Side-chain changes in a minibinder against NosL

The starting design is a 67-residue minibinder that lays two helices against the nitrous oxide reductase accessory protein NosL from a Myxococcales bacterium. All structures here are computed models, so every effect on binding is a prediction rather than a measurement.

Target sequence: MNRIVPILFLAMLAQWGLACDSTEAPLSRAEIGPEAIANQEDAVCGMLVREQSAPRAQVIHRDGTRAFFCSVADLLAYLEAPSPHGTVLRTYLEVMEPDESPTRSHTRAHPWSEAGQASFVVGLKRPSIMGPPVMVYRDPDAAALAQGGNPNTRILDFDGLRDWWRHRQGNTEAPAREGPRVGI

Starting binder sequence: QREEELEELRDYYNARERLFRRRFRALEQQKDKLSPEEYEKYRKRFRKRYREFNREYERLYDEIERR

Co-folded model of the target and the binder:
């Protein structure tokens, strides 16, 4: 009668030793919800977020850092880069009504949705300094209404949107340079 | 350990520097579609953010080196 006694206990202790070196405790639930747009600057480009058209975005990191974005494209670029602030706990995007024209400016506040619950429309033919336009809707039915049978657009979920972004960036990626140097 | 932290910091810098280059290029490509005031507003804010980013990078680099 031989004992399957707990060598697993020692292995688990070794793994937990690494966790003790982690950052500060997580934020409260109230601190991880979406916040109103006020005087924030876009974390990527520095433009004043309240002056840009919806849909806008924000994230909150595990370390309590919050970042805001003038566009969905700036959010996507931010999410694909390493961050000194660590893991993103939540990603929020403004949701549009289906009858809001994507070619007009909508600077008023819009409802927030978590990225995993939203639907996205890509393929719009509007040039943007902040990257390609992406519209955001509460669900696939709202996105389909807004799309209106336009054959040049697609409806994606958030995972699909990130895959779409990565294919786009793979086709335009320039070689990286080392060190703090830019020509301008 | 220190070398690994510097490499991660360089990866962060390189990723963000690519984003800044792309934004400056997009601004220049659309210059003719902007008023001079709009162009200057974007240009000033992009440069300000880029300077802030470079200062942050240098502080983090120096902190890792000093330790």
């Amino acid at each position: 009668m031989n004992r399957i006694v707990p060598i697993l206990f020692l292995a688990m202790l070794a793994q937990w030793g690494l966790a003790c070196d982690s950052t500060e405790a997580p934020l409260s639930r109230a601190e991880i919800g979406p916040e109103a747009i006020a005087n924030q600057e876009d974390a990527v480009c520095g433009m004043l977020v309240r002056e840009q058209s919806a849909p806008r975005a924000q994230v909150i990191h595990r370390d309590g850092t919050r970042a805001f974005f003038c566009s969905v494209a700036d959010l996507l670029a931010y999410l694909e880069a390493p961050s000194p602030h660590g893991t993103v706990l939540r990603t929020y995007l403004e949701v549009m009504e289906p009858d809001e024209s994507p070619t007009r400016s909508h600077t008023r506040a819009h409802p927030w949705s978590e990225a995993g619950q939203a639907s996205f429309v890509v393929g719009l033919k509007r040039p943007s300094i902040m990257g390609p336009p992406v519209m955001v809707y509460r669900d696939p039915d709202a996105a389909a209404l807004a799309q209106g049978g336009n054959p040049n657009t697609r409806i994606l979920d958030f995972d699909g949107l990130r895959d779409w972004w990565r294919h786009r960036q793979g086709n335009t990626e320039a070689p990286a340079r080392e060190g703090p140097r830019v020509g301008i | 350990q220190r070398e690994e932290e510097l490499e991660e910091l360089r990866d962060y810098y390189n990723a963000r520097e690519r984003l800044f280059r792309r934004r400056f290029r997009a601004l220049e490509q659309q210059k003719d579609k902007l008023s001079p005031e709009e162009y200057e507003k974007y240009r000033k804010r992009f440069r300000k953010r880029y300077r802030e980013f470079n200062r942050e990078y240098e502080r983090l680099y120096d902190e890792i080196e000093r330790r």

On the binder's first helix, Leu19 rests against target Val44 and Ala77, and Arg23 forms a salt bridge with target Asp74. Binder Leu27, Gln30, Leu34, Tyr42 and Phe46 gather around Ile129 in a target loop. The second helix follows another target loop, from Glu41 to Leu48, where binder Arg45 and Lys48 pair with Glu41. Each mutant is compared with its parent, the best design up to that point.

1. Changing glutamine 30 to leucine gives a predicted gain. On the first helix, glutamine touches target Ile129 and hydrogen-bonds to the backbone of Ser128. Leucine gives up that bond but lies along target Pro127, Ser128 and Ile129, suggesting that nonpolar coverage of this loop is worth more. Binder Ala15 loses contact with target Ala81. This mutant becomes the parent.

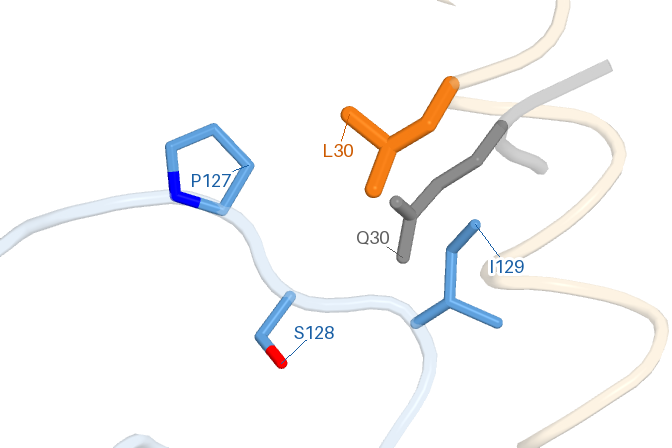
Glutamine 30 to leucine beside target Pro127, Ser128 and Ile129, with the old side chain gray, the new one orange and target residues blue. Throughout, dashed lines are the polar contacts of just the one model drawn; only those that persist from model to model count as bonds in the text.

2. Leucine 19 to phenylalanine brings a large predicted gain. The ring keeps the contacts with target Val44 and Ala77 and also reaches Cys45 and Asp74, probably filling the space between loop and helix more completely. Among other adjustments, binder Arg23 gains a hydrogen bond to the target Ile129 backbone, while binder Arg16 trades its bond to target Ala43 for contact with Val44. The change joins Leu30 in the parent.

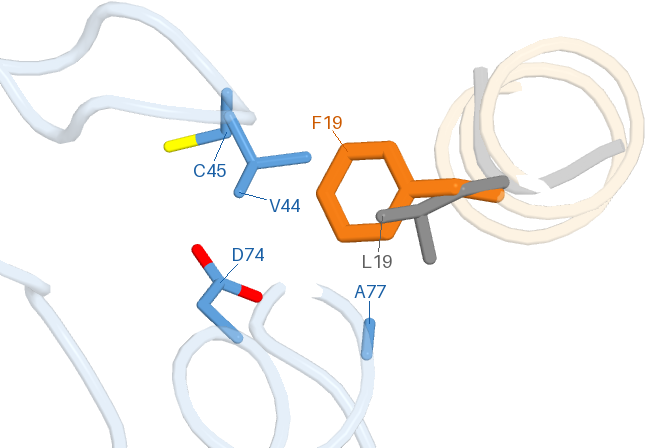
Leucine 19 to phenylalanine, with target Val44, Cys45, Asp74 and Ala77.

3. Tyrosine 61 to lysine leaves predicted binding essentially unchanged. Neither side chain makes a lasting target contact from this spot late in the second helix, which may explain the tolerance. The parent keeps tyrosine.

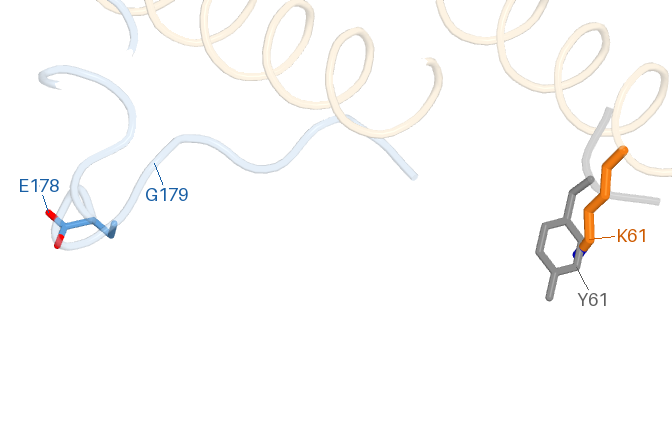
Tyrosine 61 to lysine, with target Glu178 and Gly179.

4. Tyrosine 12 to tryptophan is predicted to be very harmful. Either ring meets target Pro84 from the first helix, so the larger one finds no new partner. The contacts do not explain the loss.

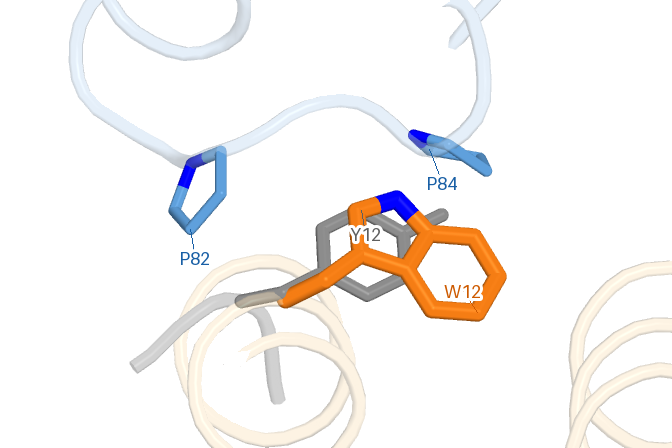
Tyrosine 12 to tryptophan, with target Pro82 and Pro84.

5. With arginine 23 changed to asparagine, predicted binding is greatly reduced. Arginine pairs with target Asp74, bonds to the Ile129 backbone and lies against Ile129 and Met130. The short, neutral asparagine only grazes target Val44, Cys45 and Ile129, and the binder shifts. It apparently lacks the reach and charge to link the target's helix and loop.

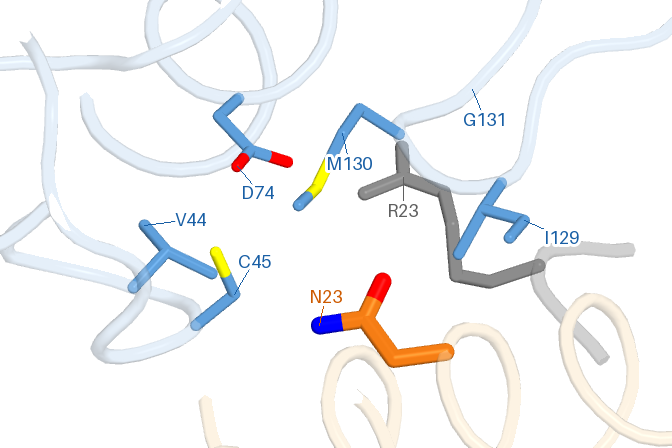
Arginine 23 to asparagine, with target Val44, Cys45, Asp74, Ile129, Met130 and Gly131.

6. Phenylalanine 24 to tyrosine causes a large predicted loss. This first-helix phenylalanine has no persistent target partner, whereas tyrosine touches target Pro180 and Val182 and the binder sits differently. The new contacts may come at the expense of the fit elsewhere.

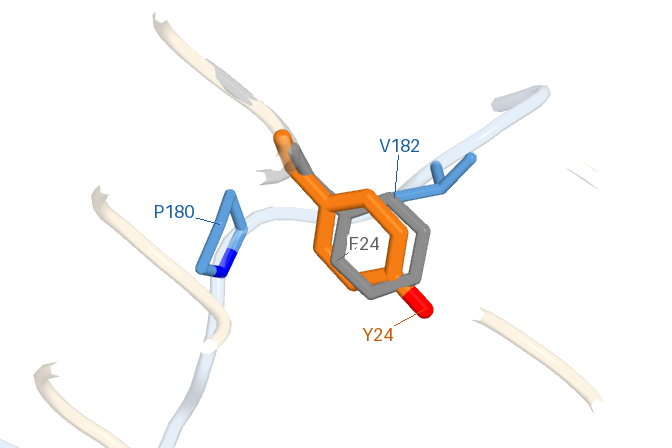
Phenylalanine 24 to tyrosine, with target Pro180 and Val182 and the parent overlaid on the new pose.

7. Leucine 27 to methionine sharply reduces predicted binding. Leucine sits against target Ile129 from the first helix, but methionine hardly meets it. Both are nonpolar, so the branched shape of leucine probably fits better than a flexible, unbranched chain.

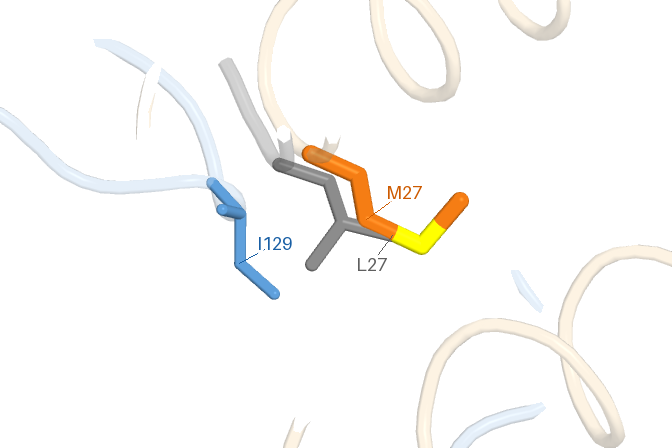
Leucine 27 to methionine, with target Ile129.

8. Lysine 48 to phenylalanine is predicted to be strongly harmful. In the parent, this second-helix lysine only brushes target Glu41, and phenylalanine holds no stable contact. Removing a positive charge near that glutamate may matter, although so light a contact hardly accounts for the size of the loss.

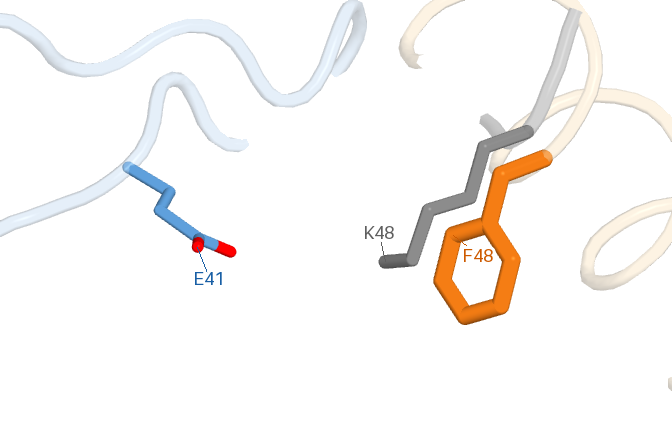
Lysine 48 to phenylalanine, with target Glu41.

9. Changing arginine 16 to glutamine produces a large predicted loss. Arginine leans on target Val44, while the shorter glutamine merely skims target Ala81. The binder moves, and its Tyr12 leaves target Pro84, suggesting that the long side chain helps seat this end of the first helix.

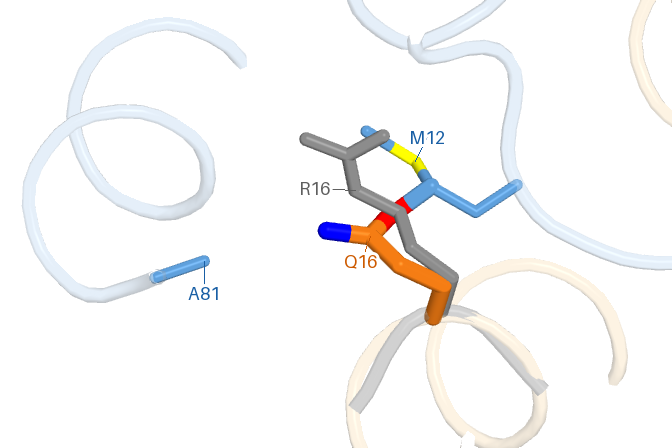
Arginine 16 to glutamine, with target Met12 and Ala81 and the parent overlaid on the new pose.

10. For leucine 34 to phenylalanine, predicted binding is much reduced. Both residues touch target Ile129 from the loop between the binder's helices. The ring may be too bulky for that corner, but the contacts show no clear cause.

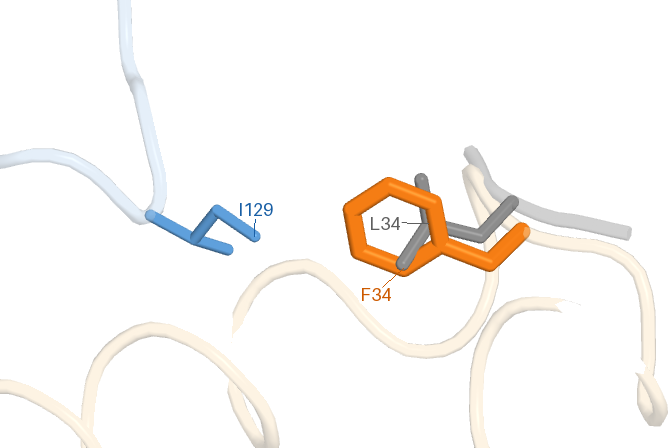
Leucine 34 to phenylalanine, with target Ile129.

11. Leucine 30 to proline gives a large predicted loss. The contacts with target Pro127, Ser128 and Ile129 disappear, and binder Phe19 parts from target Cys45. Unlike leucine or the original glutamine, proline has little reach and no backbone amide hydrogen, so it probably both uncovers the target loop and disturbs the binder's helix.

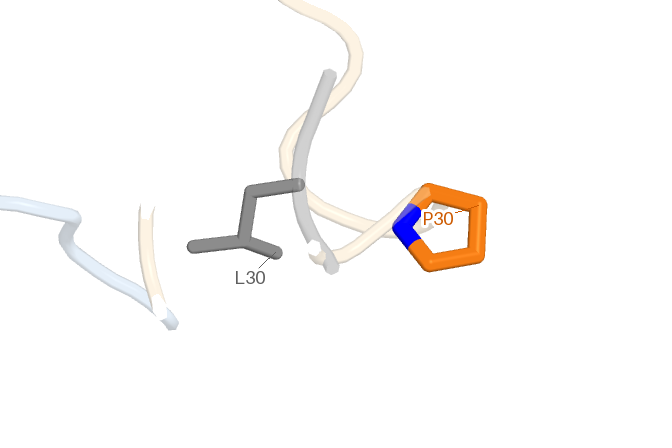
Leucine 30 to proline, with the parent overlaid on the new pose and no target residue near enough to draw.

12. Tyrosine 42 to aspartate is predicted to be highly harmful. From the second helix, tyrosine spans target Met47 and Ile129, which lie in separate loops. The mutant cannot be placed reliably on the target, so its contacts are unknown. A short, charged side chain is probably a poor partner for these nonpolar residues.

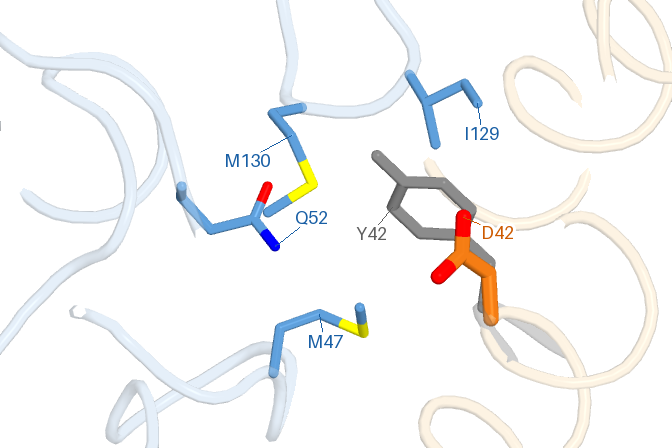
Tyrosine 42 to aspartate, overlaid on the parent's pose, with target Met47, Gln52, Ile129 and Met130.

13. Arginine 23 to histidine greatly reduces predicted binding. Histidine hydrogen-bonds to target Asp74 and touches Cys45 and Met130, but the salt bridge and the bond to the Ile129 backbone are gone, and the binder shifts. Together with the asparagine result, this suggests that polarity cannot substitute for arginine's length and charge.

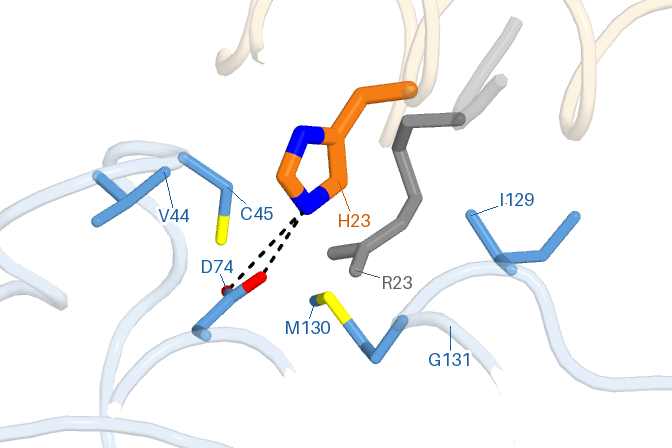
Arginine 23 to histidine, with target Val44, Cys45, Asp74, Ile129, Met130 and Gly131.

14. When arginine 22 is changed to proline, the predicted loss is large. Arginine hydrogen-bonds to target Gln169 and Thr172, while proline keeps no regular contact. Proline may also distort the first helix near binder Phe19, which loses target Cys45. This mutant cannot separate the two effects.

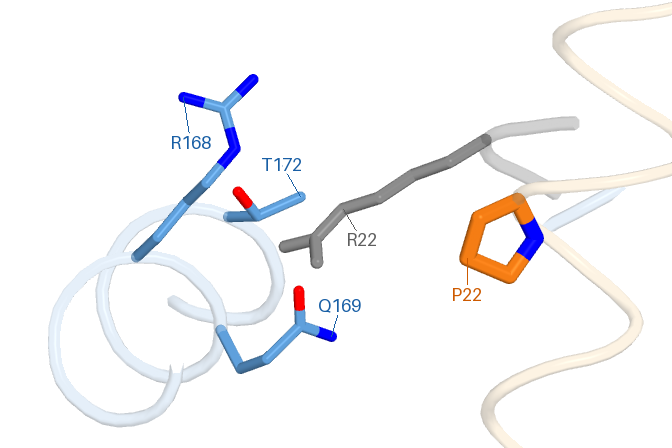
Arginine 22 to proline, with target Arg168, Gln169 and Thr172.

15. Tyrosine 42 to glutamine is predicted to be very harmful. Without the ring against target Met47 and Ile129, no dependable bound arrangement emerges. Glutamine is neutral, so the problem it shares with aspartate is more likely the missing aromatic surface than charge.

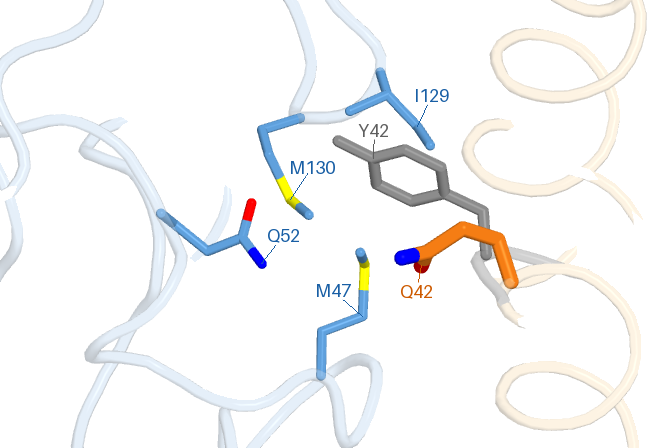
Tyrosine 42 to glutamine, with target Met47, Gln52, Ile129 and Met130.

16. Arginine 49 to glutamate leads to a large predicted loss. In the parent, this second-helix arginine pairs with target Glu41, bonds to the backbones of Asp42 and Ala43, and covers Cys45 and Gly46. Glutamate cannot donate those hydrogen bonds and is probably repelled by the acidic loop. The mutant's position on the target is too uncertain to assign contacts.

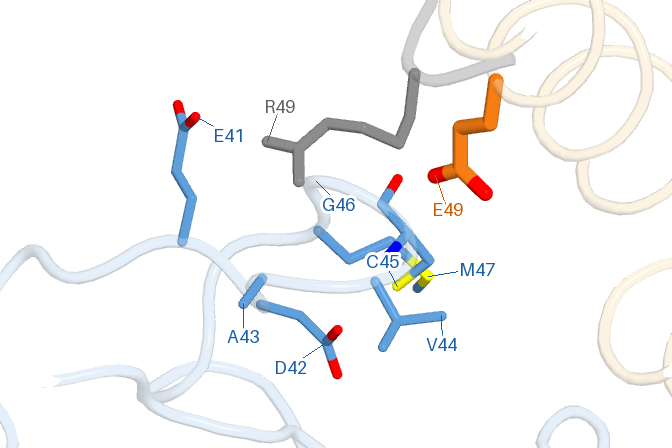
Arginine 49 to glutamate, with the target stretch from Glu41 to Met47.

17. With phenylalanine 19 changed to tryptophan, predicted binding is sharply reduced. Tryptophan retains target Val44 and Ala77 but loses Cys45 and Asp74, leaving the same partners that leucine has in the starting design. The site appears selective for size and shape, with leucine too small and tryptophan too large to settle fully.

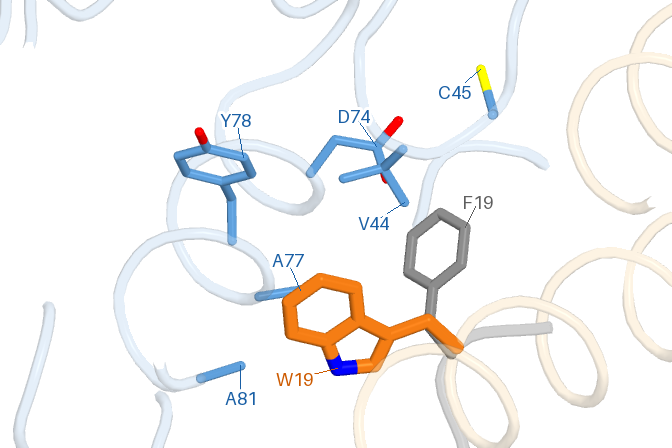
Phenylalanine 19 to tryptophan, with target Val44, Cys45, Asp74, Ala77, Tyr78 and Ala81.

The best design is mutant 2, which carries glutamine 30 to leucine and leucine 19 to phenylalanine. No later change is kept. Its predicted binding is greatly improved over the start, and its interface is modeled with confidence.

Final binder sequence: QREEELEELRDYYNARERFFRRRFRALEQLKDKLSPEEYEKYRKRFRKRYREFNREYERLYDEIERR

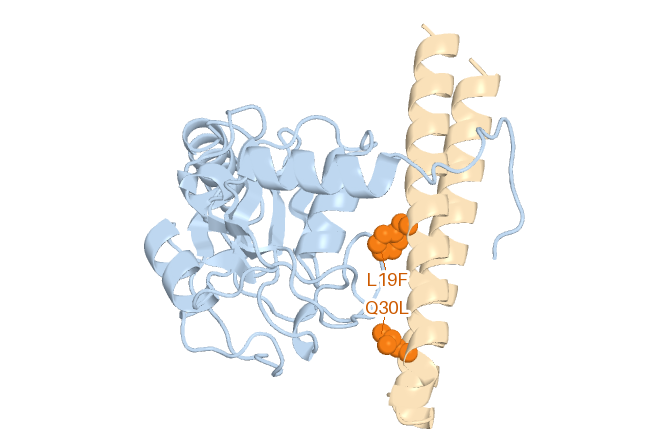
The final complex, with the target pale blue, the binder pale orange, and the changed side chains Phe19 and Leu30 as orange spheres.

Against NosL, the predictions favor closely fitted nonpolar side chains flanked by arginines. Phenylalanine at binder position 19 suits the site formed by target Val44, Cys45, Asp74 and Ala77. Leucines at 27, 30 and 34 surround target Ile129, and aromatic binder Tyr42 links that residue to target Met47, as does the untested Phe46.

Binder positions 23 and 49 favor arginine, which combines a salt bridge, to target Asp74 and Glu41 respectively, with hydrogen bonds to loop backbone. The predictions also favor keeping binder Tyr12, Arg16, Arg22, Phe24 and Lys48, even where direct contact is slight or absent. They disfavor proline in the first helix, shorter polar residues at 16, 23 or 42, negative charge at 49, methionine at 27, and added bulk that finds no new partner, such as tryptophan at 12 or 19 and phenylalanine at 34.